Nanobody variants against a ParA family protein

The target is a ParA family protein from Actinomycetes: MTHYIGILNSKGGVGKTTTAIHLAQALVPQHSVELWDADPQGSATDWAYTTEEHGQPLPFPVASVNHREISRKTTEADFVLIDTPPGNSQVLDAAADRSTILIIPTKPASLDMTRVWATLDSIPATLPAIVLLTHANPRTISYQQAIEALDQAQIAVFDTPIKNLETIKNNANTYPKDLAGYEQVAAELLNLIGDES

The starting nanobody binder, numbered sequentially along its chain: QVQLQESGGGLVQAGGSLRLSCAASERLRRIYMMGWFRQAPGREREFLAQIKWGGRRTYYAESVKDRTTISRDNAKNTVYLEMNNLNADDTGIYFCAAGLLGWRRPGDKLHYWGQGTQVTVSS

Structure prediction before any mutation:
């Protein structure tokens, strides 16, 4: 059974494409993975192209998709990650209709609970959604405030933040060798989805 | 059907402690968190504590965090609440709840509720 994982953002610049690429790569050692790039900017597609040109192709296929293809495209993969654009309701609706779980990358310093609730209200109530804190430093006040706000609202959030900004920057448009904690995020994700066989 | 059963309530002297347990009737699937609420007479149900089922992170209401501990035993499908230095304002019905992954609207995070157990603090 294929698990579809939609990757949404509450606003731009929160690490959506980075999350899609790193999480897909973290899953590959044990699972087959496809990445569907639904963002017209094509950042994930460009990433895959650049790594292929440099002789180190990503270990999973990346395909550009529109909202109709999200609904209809078939696969034999264990996982499909869907990289969605900000502010596109057709793509969001198609991804939500097909996804097993949604991941919402969010910077602690720019956490806006009103935007988080607006995002959650725009998708079916039964569809799991979980926040991933990116660009995080657990020692900072902004991180502690973000965790408290999410916990007070009882919004699911990964225990593992993505911290290593320099590593993440160095990975951009490369074959990532240091997954910067996304292995632990992948482990949490697998535990949350569970084995439904 | 999942059922949650609280135990450990009763009469406690002011300054004393309580330890409640909440057992699930079967293994819960896709659980994100479990938690505790209470309801004093004539008041709305208030949140006390929660713990993530797949991790260790806990969250406590500000009013009780200095004297409250939530813990779990996954092998027994059981969550515990320990609260110290009780006073008369702690009297009420204490409810266990479980939040399943998939509920995200206000008030929907906790999907299953126990029947509640009465705690009475004598002054």
């Amino acid at each position: 059974m294929t698990h579809y994982i939609g990757i949404l953002n509450s606003k731009g610049g929160v690490g959506k494409t980075t999350t899609a690429i790193h999480l897909a790569q973290a899953l590959v050692p044990q699972h087959s993975v496809e990445l569907w790039d639904a963002d017209p900017q094509g950042s994930a597609t460009d990433w895959a192209y650049t790594t292929e040109e440099h002789g180190q192709p990503l270990p999973f296929p990346v395909a550009s998709v529109n909202h109709r293809e999200i609904s209809r495209k078939t696969t034999e993969a264990d996982f499909v990650l869907i990289d969605t654009p900000p502010g596109n309701s057709q793509v969001l609706d198609a991804a939500a209709d097909r996804s097993t779980i949604l991941i919402i990358p969010t910077k602690p310093a720019s956490l806006d609970m009103t935007r988080v609730w607006a995002t959650l209200d725009s998708i079916p109530a039964t569809l799991p959604a979980i926040v991933l804190l990116t660009h995080a430093n657990p020692r900072t006040i902004s991180y502690q405030q973000a965790i408290e706000a999410l916990d007070q609202a009882q919004i699911a959030v990964f225990d593992t933040p993505i911290k290593n900004l320099e590593t993440i920057k160095n990975n951009a448009n490369t074959y990532p060798k240091d997954l910067a904690g996304y292995e632990q995020v992948a482990a949490e994700l697998l535990n949350l989805i569970g084995d439904e066989s | 059907q999942v059922q949650l059963q609280e135990s450990g309530g009763g009469l406690v002297q002011a300054g004393g402690s309580l330890r409640l347990s909440c057992a699930a009737s079967e293994r819960l699937r896709r659980i994100y968190m479990m938690g505790w609420f209470r309801q004093a007479p004539g008041r709305e149900r208030e949140f006390l504590a929660q713990i993530k089922w797949g991790g260790r992170r806990t969250y406590y209401a500000e009013s009780v965090k200095d004297r409250t501990t939530i813990s779990r035993d996954n092998a027994k499908n059981t969550v515990y609440l320990e609260m110290n230095n009780l006073n008369a304002d702690d009297t009420g019905i204490y409810f266990c709840a479980a939040g399943l992954l998939g509920w995200r609207r206000p008030g929907d995070k906790l999907h299953y509720w126990g029947q509640g157990t009465q705690v009475t603090v004598s002054s």

All structures and binding effects here are computed predictions, not experimental measurements.

Variant 1. Met33Leu + Arg57Ile + Leu110Pro alters all three of the binder's recognition loops, CDR1 to CDR3. The starting design, our first template, has no reliable pose, so the old residues have no assignable partners. The predicted verdict is reduced binding. The variant has no convincing placement either, leaving the loss unexplained.

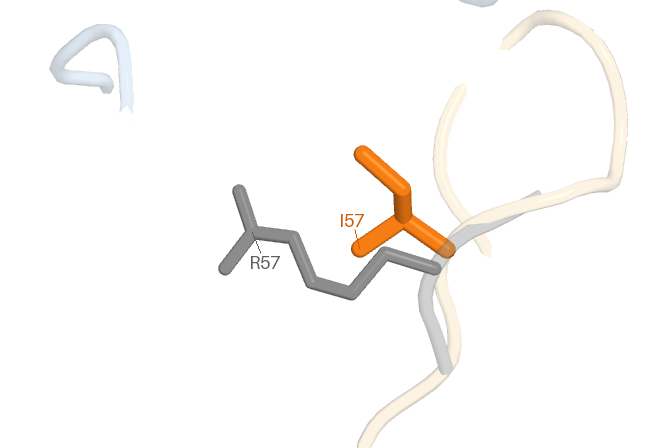
Arg57Ile, with the old binder overlaid on the new pose and no target residue near enough to draw; close-ups show old side chains gray, new ones orange and target residues blue. Throughout, dashed lines are the polar contacts of just the one model drawn; the text follows the consensus of the predictions, so the two can differ.

Variant 2. Tyr32Asp + Gln50Asn + Trp103Tyr again changes one residue per loop, none with known contacts. It renders the binder less sticky in the model. Two aromatic side chains shrink or disappear, but without a trustworthy pose I cannot blame either.

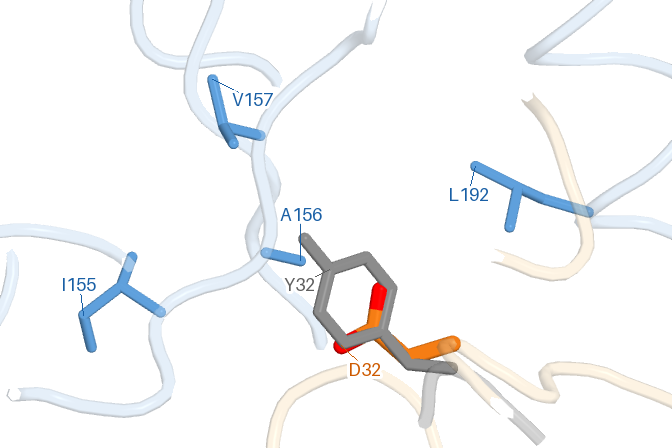
Tyr32Asp, with target Ile155, Ala156, Val157 and Leu192.

Variant 3. Lys109Pro replaces a CDR3 lysine whose partners are undefined. Introduced into the template, it produces essentially no change in predicted binding. Proline removes a charge and restricts the backbone, yet the pose remains uncertain and the template stays.

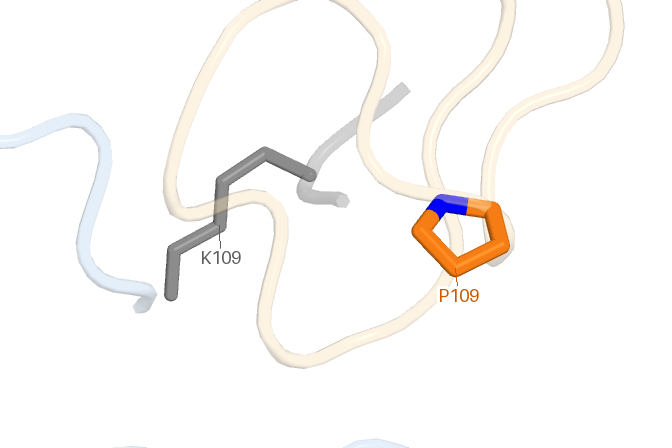
Lys109Pro, with the old binder overlaid on the new pose and no target residue within drawing range.

Variant 4. Gln50Met + Leu101Phe + Arg104Lys changes one CDR2 and two CDR3 residues, all without established contacts. The computed verdict is weaker binding. No dependable pose emerges to tell us why.

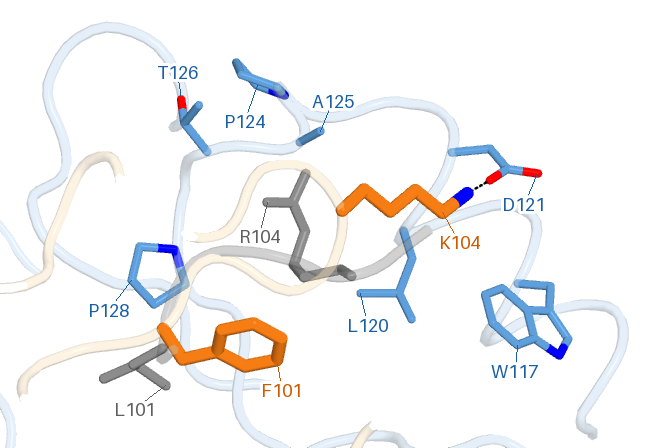
Arg104Lys and Leu101Phe, with target residues including Trp117, Leu120, Asp121 and Pro128.

Variant 5. Tyr59Phe + Gly102Asp + Arg104Leu removes a CDR2 hydroxyl and makes CDR3 more negative, again at positions with no known partners. The binder is predicted to become less sticky. Its placement is still unresolved, and the three effects cannot be separated.

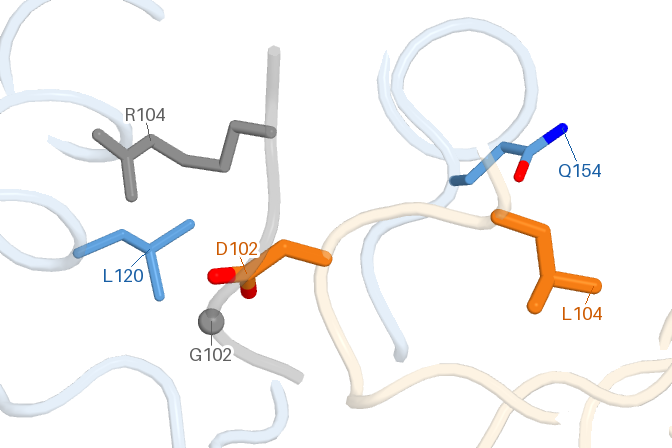
Arg104Leu and Gly102Asp, with target Leu120 and Gln154 and the old binder overlaid on the new pose.

Variant 6. Lys52Arg exchanges one positive side chain for another in CDR2, where the lysine has no assigned contact. It produces a predicted gain in binding, and a credible pose appears. Arg52 lies against target Asp159, forms a salt bridge with it and hydrogen-bonds to the backbone of target Val157. Since the charge is unchanged, the likely advantage is the guanidinium group, which can donate hydrogen bonds in several directions. This becomes the template.

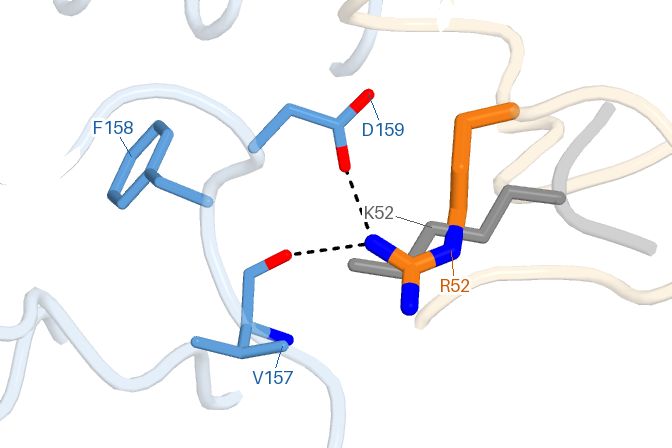
Lys52Arg, with target Val157, Phe158 and Asp159.

Variant 7. Gly55Tyr puts a ring on a CDR2 glycine that only grazes target Asp159 and Glu188. The predicted verdict is greatly reduced binding. The pose is no longer reliable; I suspect that tyrosine is too bulky for the space beside these two carboxylates.

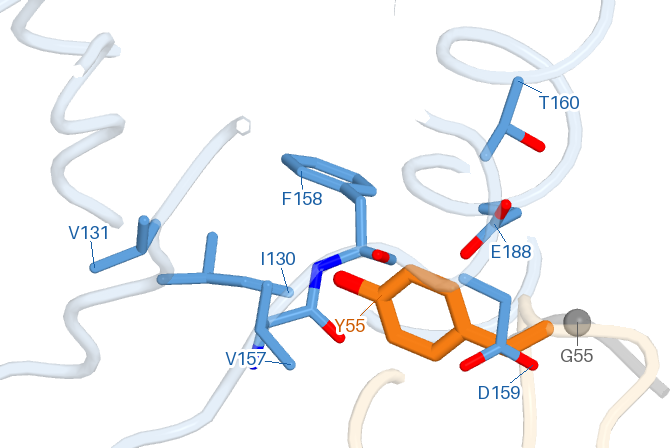
Gly55Tyr overlaid on the earlier pose, with target residues including Val157, Asp159, Thr160 and Glu188.

Variant 8. Tyr32Phe + Arg57Lys + Arg104Met changes three well-connected residues. Binder Tyr32 rests on target Ala156 and hydrogen-bonds to the Val157 backbone. Arg57 holds target Asp159 through packing, hydrogen bonds and a salt bridge, while Arg104 touches Leu120 and Ala125 and bonds to the backbones of Pro124 and Leu127. The substitutions leave the modelled binder far less sticky, with no dependable pose. Each removes hydrogen-bonding capacity, a plausible cause, though their individual shares are unknown.

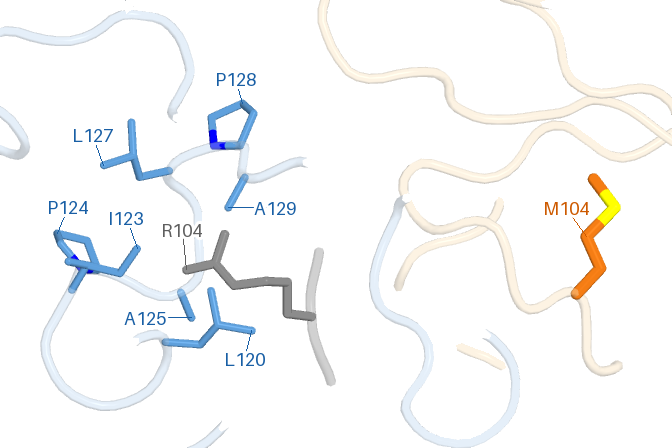
Arg104Met overlaid on the earlier pose, with target residues including Leu120, Pro124, Ala125 and Leu127.

Variant 9. Lys109Glu reverses the charge of a residue that now forms a salt bridge with target Asp151 and leans on Gln154. It produces a loss in predicted binding. Glu109 finds no lasting partner, binder Arg104 loses its bonds to the target backbone, and binder Gly107 loses its bond to Gln154. Repulsion from Asp151 may shift CDR3. Proline also removed the positive charge without apparent cost, though in a template with no settled pose.

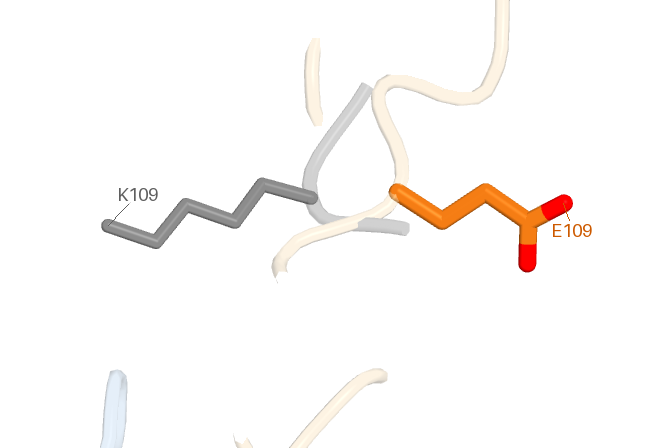
Lys109Glu, with the old binder overlaid on the new pose and no target residue close enough to show.

Variant 10. Arg29Gly removes a CDR1 side chain that forms a salt bridge with Glu196, near the target's C-terminus. The computed verdict is reduced binding. The pose becomes uncertain, perhaps because the ion pair is gone, perhaps because glycine loosens the loop.

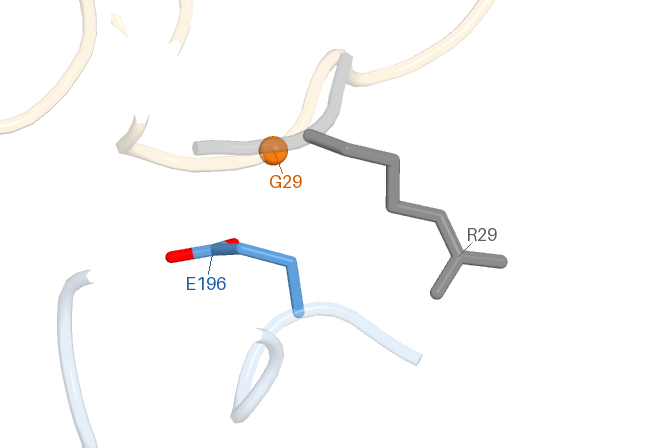
Arg29Gly, with target Glu196.

Variant 11. Gly55Thr returns to the glycine that brushes target Asp159 and Glu188. It makes the binder stickier in the prediction. Thr55 packs against both and hydrogen-bonds to Asp159, so a small hydroxyl-bearing side chain seems to fit where tyrosine does not. Binder Tyr59 also gains a bond to Asp159, while Leu101 and Trp103 reach target Ile130 and Trp117, respectively. In exchange, Arg52 loses its Val157 bond, the Arg57 backbone releases Asp159, and Arg104 leaves Leu120. Thr55 joins Arg52 in the template.

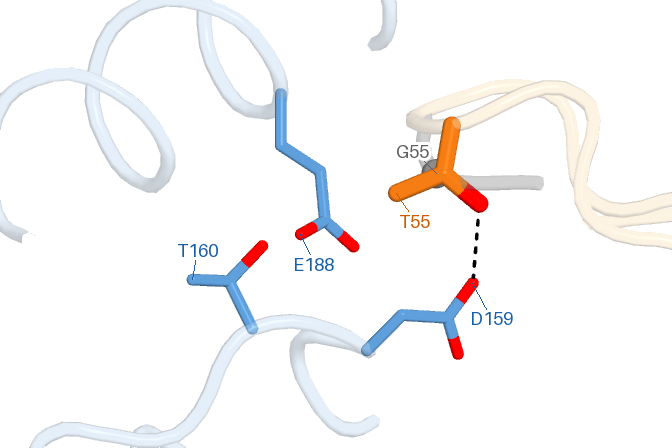
Gly55Thr, with target Asp159, Thr160 and Glu188.

Variant 12. Leu28Asn + Tyr32Arg + Arg104Thr alters CDR1 and CDR3. Leu28 has no persistent partner, Tyr32 packs against target Ala156 and Val157 and bonds to the latter's backbone, and Arg104 touches target Ala125 and bonds to its backbone. The combination produces a large predicted loss, and the pose is no longer credible. Losing the tyrosine's fit or the arginine's reach could explain it, but neither is tested alone.

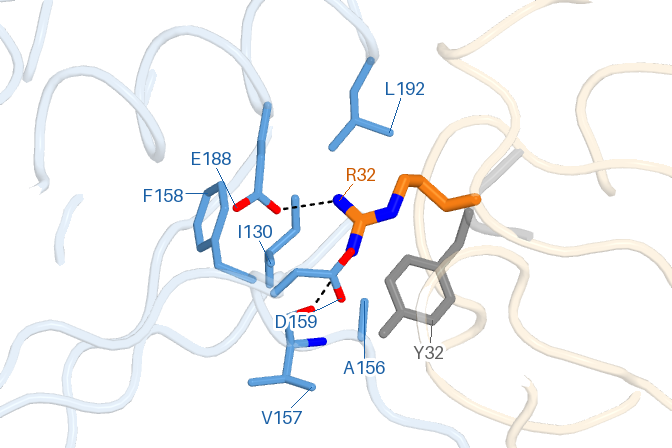
Tyr32Arg, with target residues including Ala156, Val157, Asp159 and Leu192.

Variant 13. Leu101Phe + Arg104Thr + Leu110Thr lies wholly in CDR3. Leu101 nestles against target Pro128, Ile130 and Leu192, Arg104 holds Ala125, and Leu110 just skims Gln154. The predicted verdict is much weaker binding, without a reliable pose. Phenylalanine may overfill the leucine's hydrophobic site, although Arg104Thr, shared with the previous variant, is also suspect.

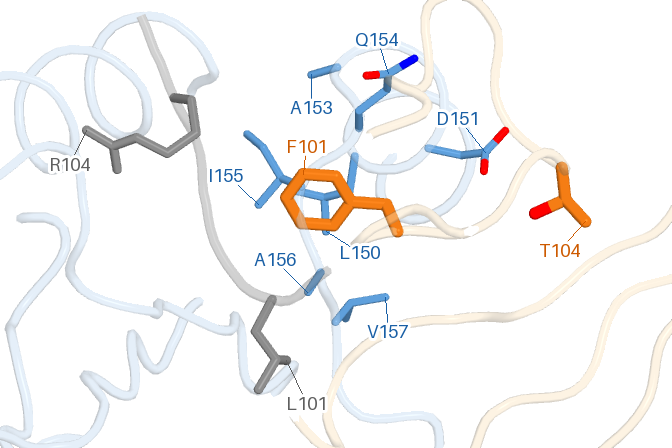
Leu101Phe and Arg104Thr overlaid on the earlier pose, with target residues including Asp151, Gln154, Ile155 and Val157.

Variant 14. Gly102Tyr enlarges a CDR3 residue that makes only glancing contact with target Pro128 and Ala129. It renders the modelled binder far less sticky. No convincing pose remains, which suggests that the loop, in this template, cannot accommodate the ring.

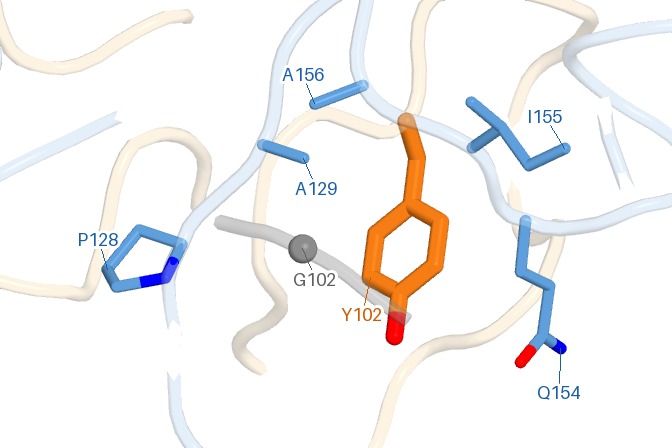
Gly102Tyr overlaid on the earlier pose, with target residues including Pro128, Ala129 and Gln154.

Variant 15. Arg30Tyr + Gly99Arg + Gly102Tyr combines the same tyrosine with two other substitutions. In the template, Arg30 rests on target Pro128, Gly99 has no stable contact, and Gly102 skims Pro128 and Ala129. Together they produce a predicted gain in binding. Tyr30 covers target Ile101, Pro128 and Ile193, Tyr102 lies along Thr126, Leu127 and Pro128, and Arg99 hydrogen-bonds to the Gln154 backbone. Binder Leu101 gains a backbone-to-backbone bond with target Ala129, and Arg105 pairs with target Asp121. Binder Tyr59, Trp103 and His111 lose contacts with Asp159, Trp117 and Gln154, respectively. Because Gly102Tyr alone is predicted to be harmful, one or both companions probably help CDR3 settle differently. All three are kept.

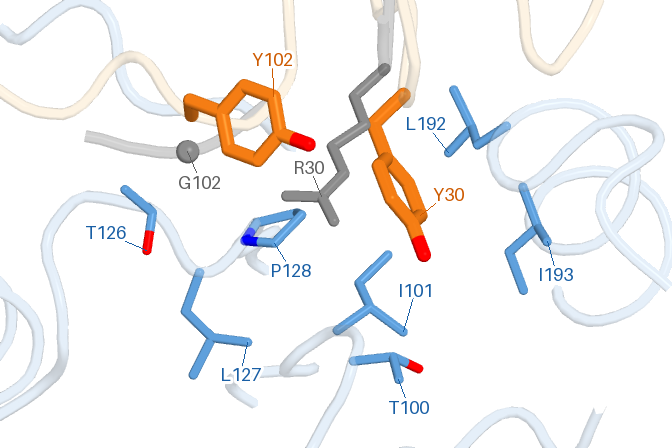
Arg30Tyr and Gly102Tyr, with target residues including Ile101, Thr126, Leu127, Pro128 and Ile193.

The best design carries Arg30Tyr + Lys52Arg + Gly55Thr + Gly99Arg + Gly102Tyr, has a confidently modelled interface, and is predicted to bind far better than the start: QVQLQESGGGLVQAGGSLRLSCAASERLRYIYMMGWFRQAPGREREFLAQIRWGTRRTYYAESVKDRTTISRDNAKNTVYLEMNNLNADDTGIYFCAARLLYWRRPGDKLHYWGQGTQVTVSS

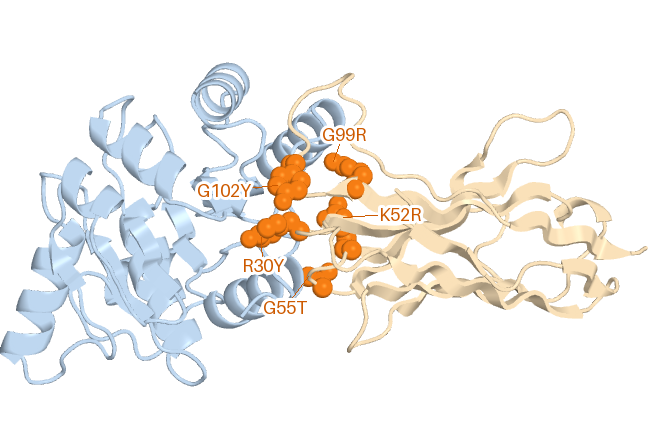
The final complex, with the target pale blue, the binder pale orange and the substituted side chains as orange spheres.

For the target's Asp159 loop, the predictions favor arginines at binder positions 52 and 57 and a small hydrogen-bonding residue, threonine, at 55. Beside these, binder Tyr32 bonds to the Val157 backbone and the Gly54 backbone to Asn191. The hydrophobic surface around target Pro128, spanning the strand residues Ile101 and Ile130 and the helix residues Leu192 and Ile193, favors binder Leu101 with tyrosines at 30 and 102. At the margins, binder Arg29, Arg99 and Arg105 meet target Glu196, the Gln154 backbone and Asp121, respectively.

The predictions argue against tyrosine at 55, glycine at 29, glutamate at 109, and Tyr102 without its companions. Binder Tyr32, Arg57, Leu101 and Arg104 also seem best retained, though they were only replaced in combinations and Arg104 has no steady contact in the final model.